# Side-chain swaps in an antibody Fv modelled against acyl-ACP thioesterase

Target, acyl-ACP thioesterase (possibly a single domain of it): MMKWAEVRELYPNKFIKFEVLDYNTIDNKRHVNDIAIIKVINDGKEAMKEFSLCKEGQFVYSTKNEQIAIEVVKYIGIRRSS

Starting antibody Fv: VH: EVQLVQSGAEVKKPGESLKISCKGSGYSFTSYRIGWVRQMPGKGLEWMGIINPGNSDARYSPSFQGQVTISADKSISTAYLQWSSLKASDTAMYYCARYDFNLSAFDFWGQGTLVTVSS VL: DIQMTQSPSSLSASVGDRVTITCRASQSVGSKLNWYQQKPGKAPKLLIYAASKLQSGVPSRFSGSGSGTDFTLTISSLQPEDFATYYCQQDLFIPPTFGQGTKVEVK

Backbone model:
Amino acid sequence: MMKWAEVRELYPNKFIKFEVLDYNTIDNKRHVNDIAIIKVINDGKEAMKEFSLCKEGQFVYSTKNEQIAIEVVKYIGIRRSS
Amino acid sequence: EVQLVQSGAEVKKPGESLKISCKGSGYSFTSYRIGWVRQMPGKGLEWMGIINPGNSDARYSPSFQGQVTISADKSISTAYLQWSSLKASDTAMYYCARYDFNLSAFDFWGQGTLVTVSS
Amino acid sequence: DIQMTQSPSSLSASVGDRVTITCRASQSVGSKLNWYQQKPGKAPKLLIYAASKLQSGVPSRFSGSGSGTDFTLTISSLQPEDFATYYCQQDLFIPPTFGQGTKVEVK
Repeated sequence: MMKWAEVRELYPNKFIKFEVLDYNTIDNKRHVNDIAIIKVINDGKEAMKEFSLCKEGQFVYSTKNEQIAIEVVKYIGIRRSS
Repeated sequence: EVQLVQSGAEVKKPGESLKISCKGSGYSFTSYRIGWVRQMPGKGLEWMGIINPGNSDARYSPSFQGQVTISADKSISTAYLQWSSLKASDTAMYYCARYDFNLSAFDFWGQGTLVTVSS
Repeated sequence: DIQMTQSPSSLSASVGDRVTITCRASQSVGSKLNWYQQKPGKAPKLLIYAASKLQSGVPSRFSGSGSGTDFTLTISSLQPEDFATYYCQQDLFIPPTFGQGTKVEVK
């Protein structure tokens, strides 16, 4: 389990499927600190597939992102099932 | 002195519930995650899950998701592992261990709790 | 899950021997590899973290090396207290996984 910056050093130019372990909420965004890696993905097509399979609390981001900030979304009206 | 002290050995029947405990002392309890590791008789170590006692965020190995509940009470520096309905296959030694994020390792371990489940 | 395979599963050795245990991961775990020692009836004890870093209070005869998929624990001169089972563990991917163990026995 590690910080996003360390993941970027180990896996430059990759996609990472991960769970968020720790974050700070600032202005309705979750700034990710600590993660647990589920999968390292080389191919953008595979990354899109894995993104579609994410469960609650799972994300796929490219290590090209210096930082991860996840917008907190509030429902307005009708809830849709995935 | 860092210590993790676990509750005593348990002898149970299939279908019974159980909650075992792990009390930490000698360090800031909420500053470290607590993991649970199973060791079946004569077998190796299996990571079951981990909890952040500061916010009660628990994460599970897929093999144990839905099979056990990991919780903590930070007011008494104690983590818990519990079953709602024990099976004979739950017979094992259960260790709690302190996770040091900087080491990415379990640096201190409880003495273990032997759970025996038989008819 | 990342499979961790230790070799050998058991070995017999004499006091003073150089002992080498290997651990192979099914995919790269970088340097996120730990070694634990467990004596009969006792909890595991951390020896090595981050593949090669010695935990506080662990004798310098223990060393770890490797990165990626192939790792080695070495005991330079086996002592009587070193007869135990040794486990590697990866902590890069969730769930963290242990090797099956290597039992070091008296020859």

In the starting model, the heavy and light chains met at the target's N-terminal Met1 and Met2. The site extended to helical Glu6, the loop residue Tyr11, and two strand segments, Glu19 to Leu21 and Asp34 to Val40. All structures and binding outcomes were computed predictions, and none came from an assay.

Antibody residues are labelled heavy or light and numbered sequentially along each chain. Each mutant was built on, and compared with, the best design up to that point, called the template.

## 1. Heavy R59N/light L92Y

The prediction for heavy R59N/light L92Y was a steep fall in binding, and the template was kept. Heavy Arg59, in CDR-H2, had formed a salt bridge with target Glu19, hydrogen-bonded to the Val20 backbone and rested against Leu21. Light Leu92, in CDR-L3, had lain against target Met2, Tyr11 and Ile37. The mutant could not be placed reliably. Asparagine lacks arginine's reach and charge, and tyrosine is bulkier than leucine, so either swap may have been responsible.

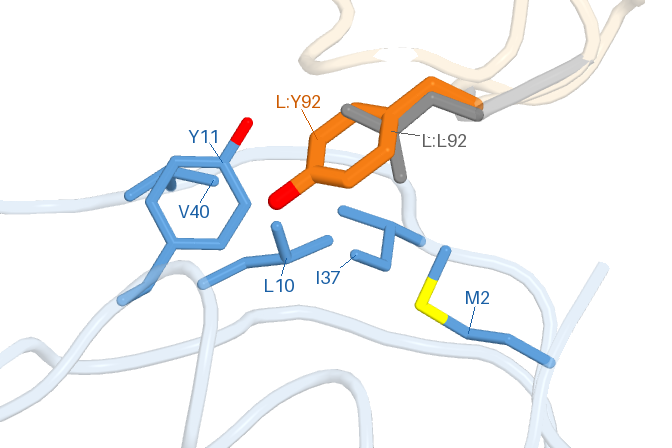
Light L92Y laid onto the template's pose near target Met2, Tyr11 and Ile37, with the old side chain gray, the new one orange and target residues blue. Throughout, dashed lines are the polar contacts of just the one model drawn; the text goes by what most predictions agree on, which may be fewer bonds.

## 2. Heavy F101I/light K32M

Heavy F101I/light K32M was predicted to be a loser for binding and was dropped. Heavy Phe101, in CDR-H3, had covered target Met1, Met2 and Asp34, while light Lys32, in CDR-L1, had touched Met2 and paired with Glu6. No dependable binding geometry emerged. The swaps removed a flat ring and a complementary charge together, leaving their separate costs unknown.

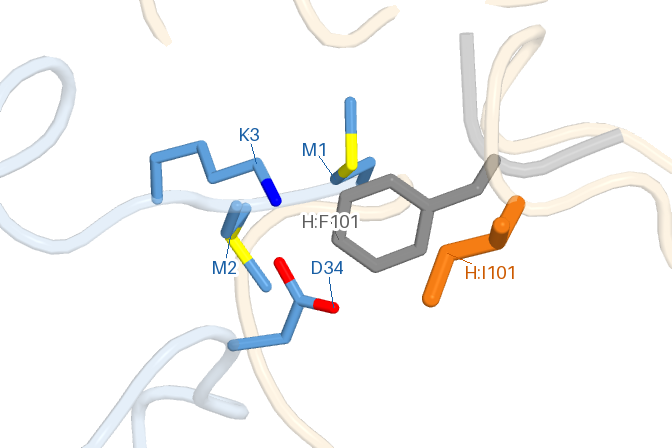
Heavy F101I beside target Met1, Met2, Lys3 and Asp34.

## 3. Heavy Y99L/light F93W

The computed affinity of heavy Y99L/light F93W trailed far behind that of the template, which remained in place. Heavy Tyr99 had contacted target Met1, and light Phe93 had sat on Ile37 and Val40. The mutant's position on the target was uncertain. Losing the ring beside Met1, or fitting a larger one against the strand, could have disturbed the interface.

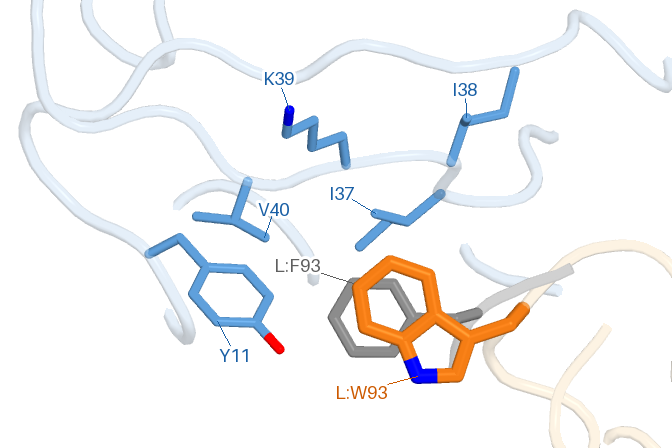
Light F93W with target Tyr11 and Ile37 to Val40.

## 4. Light L92N

The light L92N mutant was expected to bind more avidly than the template, and replaced it. Leucine's nonpolar contacts with target Met2, Tyr11 and Ile37 gave way to a hydrogen bond from light Asn92 to Tyr11. Heavy Tyr99 also gained a hydrogen bond to the target Met1 backbone. A compact amide appeared to suit this spot, perhaps because it satisfied the polar group of Tyr11 without crowding its neighbours.

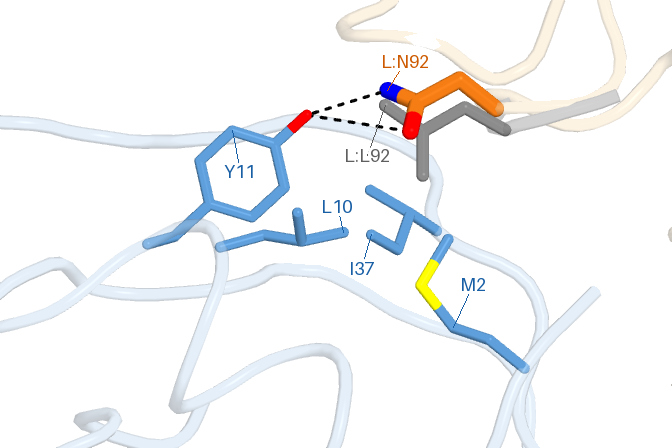
Light L92N among target Met2, Leu10, Tyr11 and Ile37.

## 5. Light I94T

With light I94T in place, the binder roughly matched the template in predicted binding, and the swap was not retained. Like isoleucine, light Thr94 contacted target Ala36 and Ile38 and kept a backbone-to-backbone hydrogen bond with Ile37. Both side chains branch at the beta carbon, which may explain the tolerance. Elsewhere, heavy Arg33 reached target Met1 and light Phe93 reached Lys39, while light Asp91 lost its backbone-to-backbone bond with Met1.

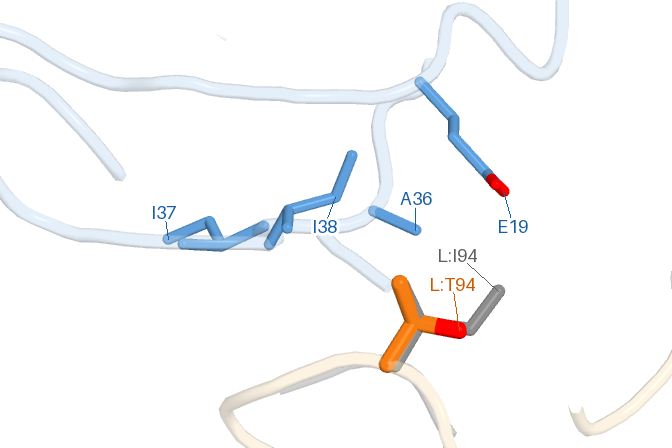
Light I94T near target Glu19, Ala36, Ile37 and Ile38.

## 6. Heavy D57N

For heavy D57N, the forecast was sharply reduced binding, so the template stood. Heavy Asp57, in CDR-H2, had only grazed target Leu21, yet its neutral counterpart left the antibody without a reliable placement. So slight a contact did not explain so large an effect.

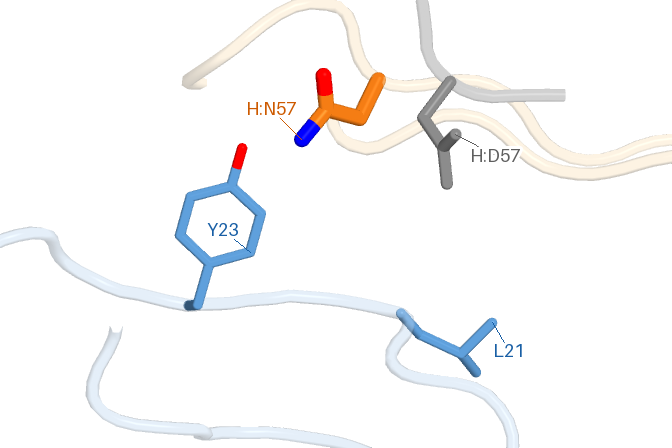
Heavy D57N near target Leu21 and Tyr23.

## 7. Heavy F101Y

Heavy F101Y was a clear loser in the predictions, falling far below the template, and was discarded. Heavy Phe101 had contacted target Met1, Met2, Lys3 and Asp34, whereas tyrosine retained only Met1. The added hydroxyl may have been hard to accommodate where the plain ring had fitted.

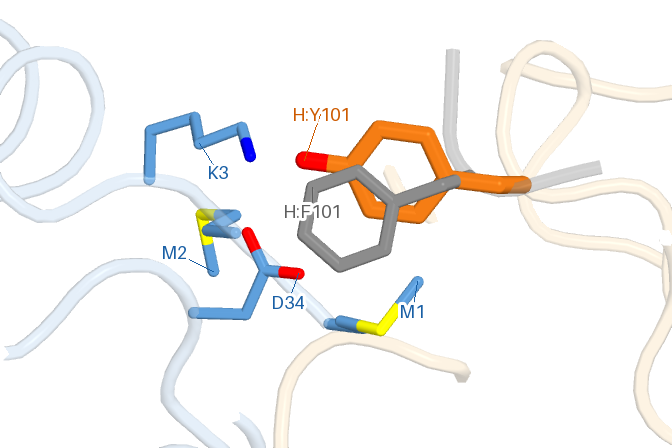
Heavy F101Y with target Met1, Met2, Lys3 and Asp34.

## 8. Heavy R33Y/R59K

The modelled affinity of heavy R33Y/R59K exceeded that of the template, and both swaps were carried forward. In CDR-H1, the salt bridge from heavy Arg33 to target Asp34 became a hydrogen bond from Tyr33, whose ring also met Leu21. Heavy Lys59 kept arginine's bond to the target Val20 backbone and its contact with Leu21, but lay against Glu19 without a salt bridge. Heavy Asn52 gained hydrogen bonds to target Asp22 and the Leu21 backbone.

Closer engagement of this strand plausibly outweighed the lost ion pairs, although the gain could not be assigned to either swap alone.

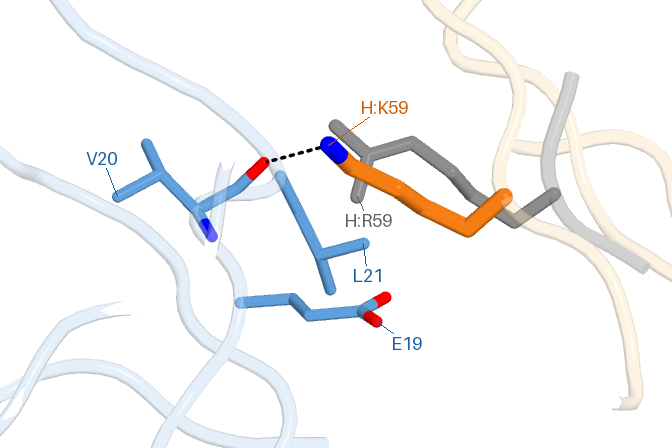
Heavy R59K alongside target Glu19, Val20 and Leu21.

## 9. Heavy F101Y

On the updated template, the heavy F101Y mutant was expected to bind less avidly and was again set aside. This time tyrosine preserved the ring's contacts with target Met1, Met2, Lys3 and Asp34, and added hydrogen bonds to the backbone of Met2 and Lys3. The contacts alone therefore did not account for the decline. Those bonds may not have repaid the cost of stripping water from the hydroxyl.

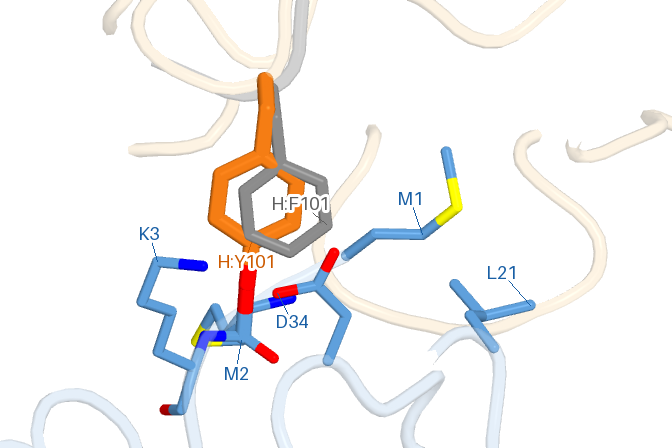
Heavy F101Y among target Met1, Met2, Lys3, Leu21 and Asp34.

## 10. Heavy D57M

With heavy D57M in place, the binder outperformed the template in predicted binding and became the new template. Heavy Asp57 had merely brushed target Val20, whereas methionine settled against Tyr23. Heavy Asn55 also gained a hydrogen bond to target Asp22. A long, flexible, nonpolar side chain is well suited to an aromatic face. Because D57N had fared badly on an earlier template, this new contact was a likelier explanation than removal of the charge.

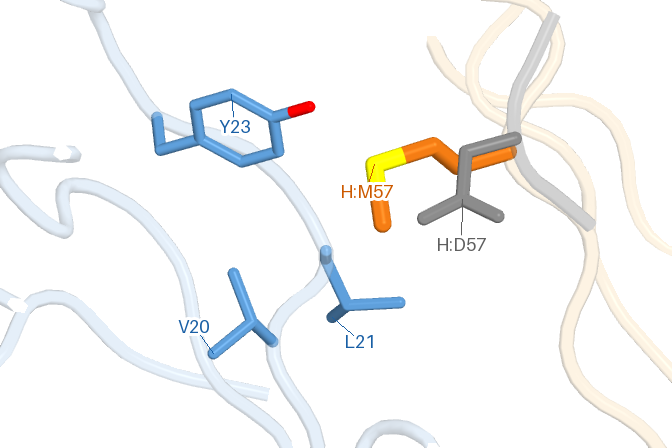
Heavy D57M with target Val20, Leu21 and Tyr23.

## 11. Heavy I50F

The call for heavy I50F was lower predicted binding, and isoleucine was kept. Heavy Ile50, in CDR-H2, had made only glancing contact with target Met1 and Leu21, and phenylalanine pressed against both. Heavy Lys59 gained a salt bridge with target Glu19, but heavy Asn52 lost its hydrogen bond to Asp22. The larger ring may have filled the gap at the expense of the loop's alignment.

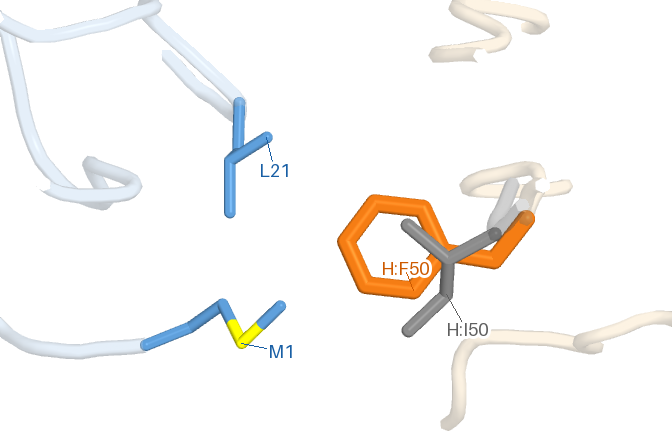
Heavy I50F beside target Met1 and Leu21.

## 12. Heavy S104G/light F93I

Heavy S104G/light F93I counted as a predicted loss for binding, and neither swap was adopted. Heavy Ser104, in CDR-H3, had been at the margin of target Met1, and glycine made no persistent contact. Light Ile93 touched target Ile37 and Ile38, where phenylalanine had spanned Ile37 and Val40. A looser loop or the lost reach to Val40 could have contributed.

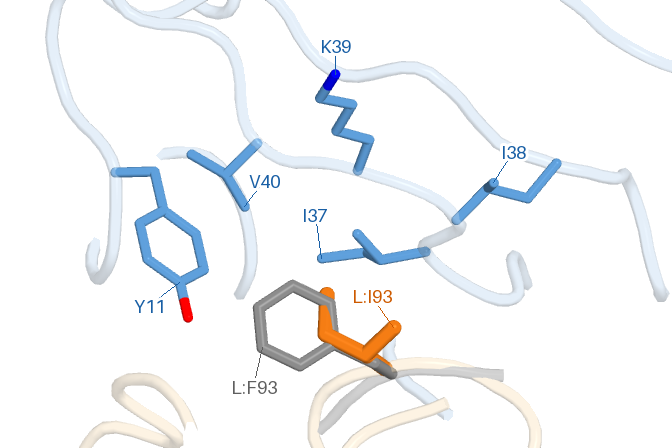
Light F93I near target Tyr11 and Ile37 to Val40.

## 13. Heavy Y99H

The computed affinity of heavy Y99H about equalled that of the template, which was retained. Histidine stayed against target Met1 but lacked tyrosine's hydrogen bond to its backbone. Light Asp91 also lost a hydrogen bond to that backbone, while heavy Lys59 gained a salt bridge with target Glu19. A smaller aromatic ring seemed sufficient here, though the changes may have offset one another.

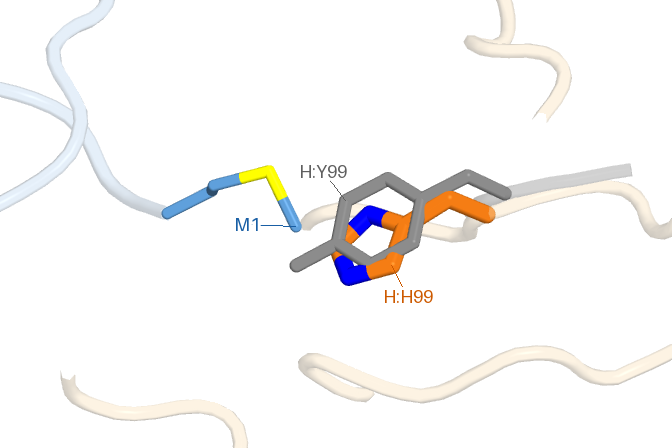
Heavy Y99H next to target Met1.

## 14. Light I94S

The light I94S mutant was expected to hold the target less tightly than the template and was not kept. Serine preserved the backbone-to-backbone bond with target Ile37 but gave up the contacts with Ala36 and Ile38. Heavy Lys59 also lost its bond to the target Val20 backbone. Since threonine had been tolerated earlier, the position appeared to need enough branched bulk to cover the strand.

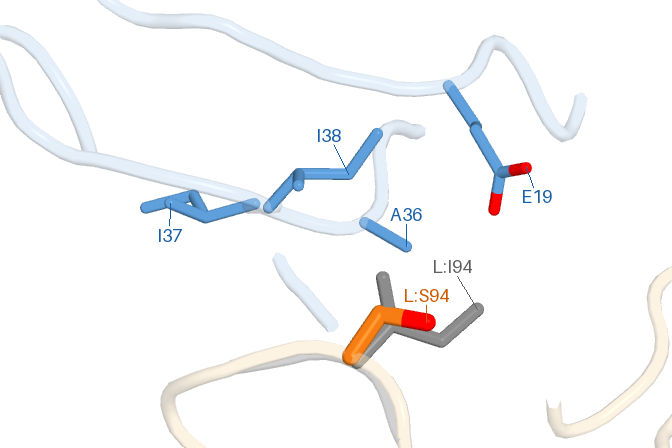
Light I94S with target Glu19, Ala36, Ile37 and Ile38.

## 15. Heavy Y33F

With heavy Y33F in place, the binder underperformed the template by a wide predicted margin, and tyrosine stayed. Phenylalanine still met target Leu21 but lost both the contact and the hydrogen bond with Asp34. Heavy Asn55 lost its bond to the target Leu21 backbone, and a salt bridge from heavy Lys59 to Glu19 did not compensate. As only a hydroxyl had been removed, its bond to target Asp34 was probably an important anchor.

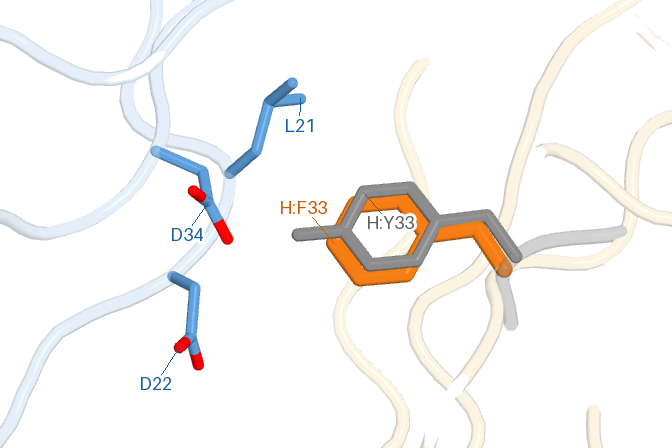
Heavy Y33F near target Leu21, Asp22 and Asp34.

## 16. Heavy I50F/light N92W

The prediction for heavy I50F/light N92W was much weaker binding, leaving the template unchanged. Heavy Phe50 again pressed on target Met1 and Leu21. Light Trp92 kept a hydrogen bond to target Tyr11 and added contacts with Met2, Leu10 and Tyr11. Heavy Lys59 paired with target Glu19 and light Phe93 reached Ile38, but heavy Asn52 lost its bond to the Leu21 backbone. The drop exceeded that for I50F alone, suggesting that tryptophan's bulk carried a further cost.

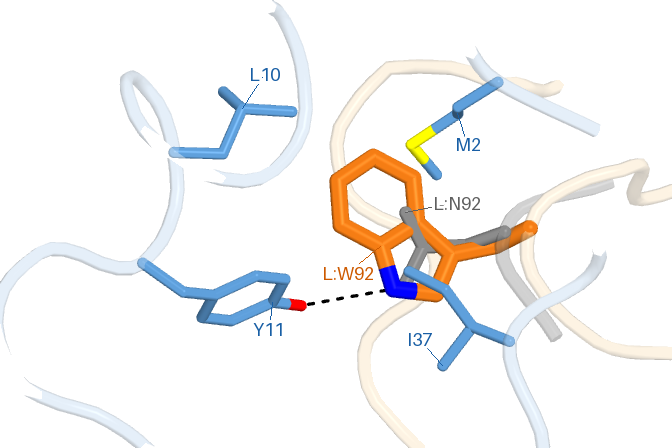
Light N92W among target Met2, Leu10, Tyr11 and Ile37.

## The best design

The best design was mutant 10, carrying heavy R33Y/D57M/R59K and light L92N. Its interface was modelled with confidence, and it was predicted to bind far better than the starting antibody.

Final Fv: VH: EVQLVQSGAEVKKPGESLKISCKGSGYSFTSYYIGWVRQMPGKGLEWMGIINPGNSMAKYSPSFQGQVTISADKSISTAYLQWSSLKASDTAMYYCARYDFNLSAFDFWGQGTLVTVSS VL: DIQMTQSPSSLSASVGDRVTITCRASQSVGSKLNWYQQKPGKAPKLLIYAASKLQSGVPSRFSGSGSGTDFTLTISSLQPEDFATYYCQQDNFIPPTFGQGTKVEVK

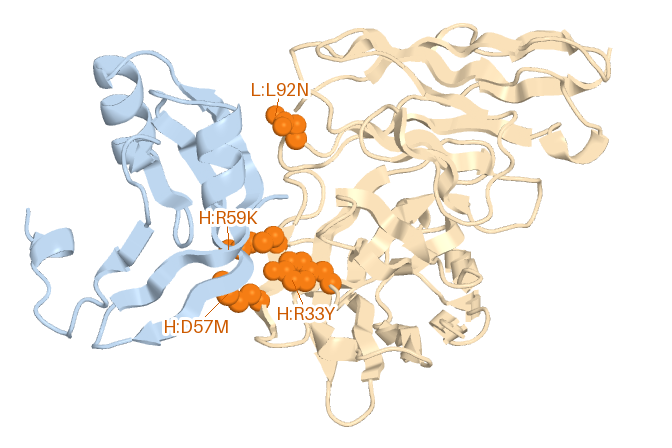
The whole final complex, with the target pale blue, the antibody pale orange and side chains differing from the start shown as orange spheres.

## What the predictions favored at this site

At the target's N-terminus, the predictions favored phenylalanine at heavy 101, over Met1, Met2 and Asp34, and an aromatic ring at heavy 99, where tyrosine and histidine performed similarly. Light Asp91 bonded to the target Met1 backbone, light Pro96 touched Met1, and light Lys32 paired with Glu6, although none was tested alone.

Along target Glu19 to Tyr23, the favored arrangement combined hydrogen bonds from heavy Asn52, Asn55 and Lys59 with nonpolar cover from heavy Met57. Heavy 33 called for tyrosine, with its ring on target Leu21 and its hydroxyl at Asp34. On the light chain, a small amide at 92 suited target Tyr11, and isoleucine or threonine at 94 covered Ala36 and Ile38. Light Phe93 lay across target Ile37 and Val40, and was replaced only in double mutants, both predicted to bind less well.

The predictions disfavored a hydroxyl at heavy 101, loss of the hydroxyl at heavy 33, asparagine at heavy 57, serine at light 94, and large rings at heavy 50 and probably light 92. Extra contacts, including a salt bridge to target Glu19, did not by themselves raise predicted binding, particularly when hydrogen bonds to the Leu21 and Asp22 strand were lost.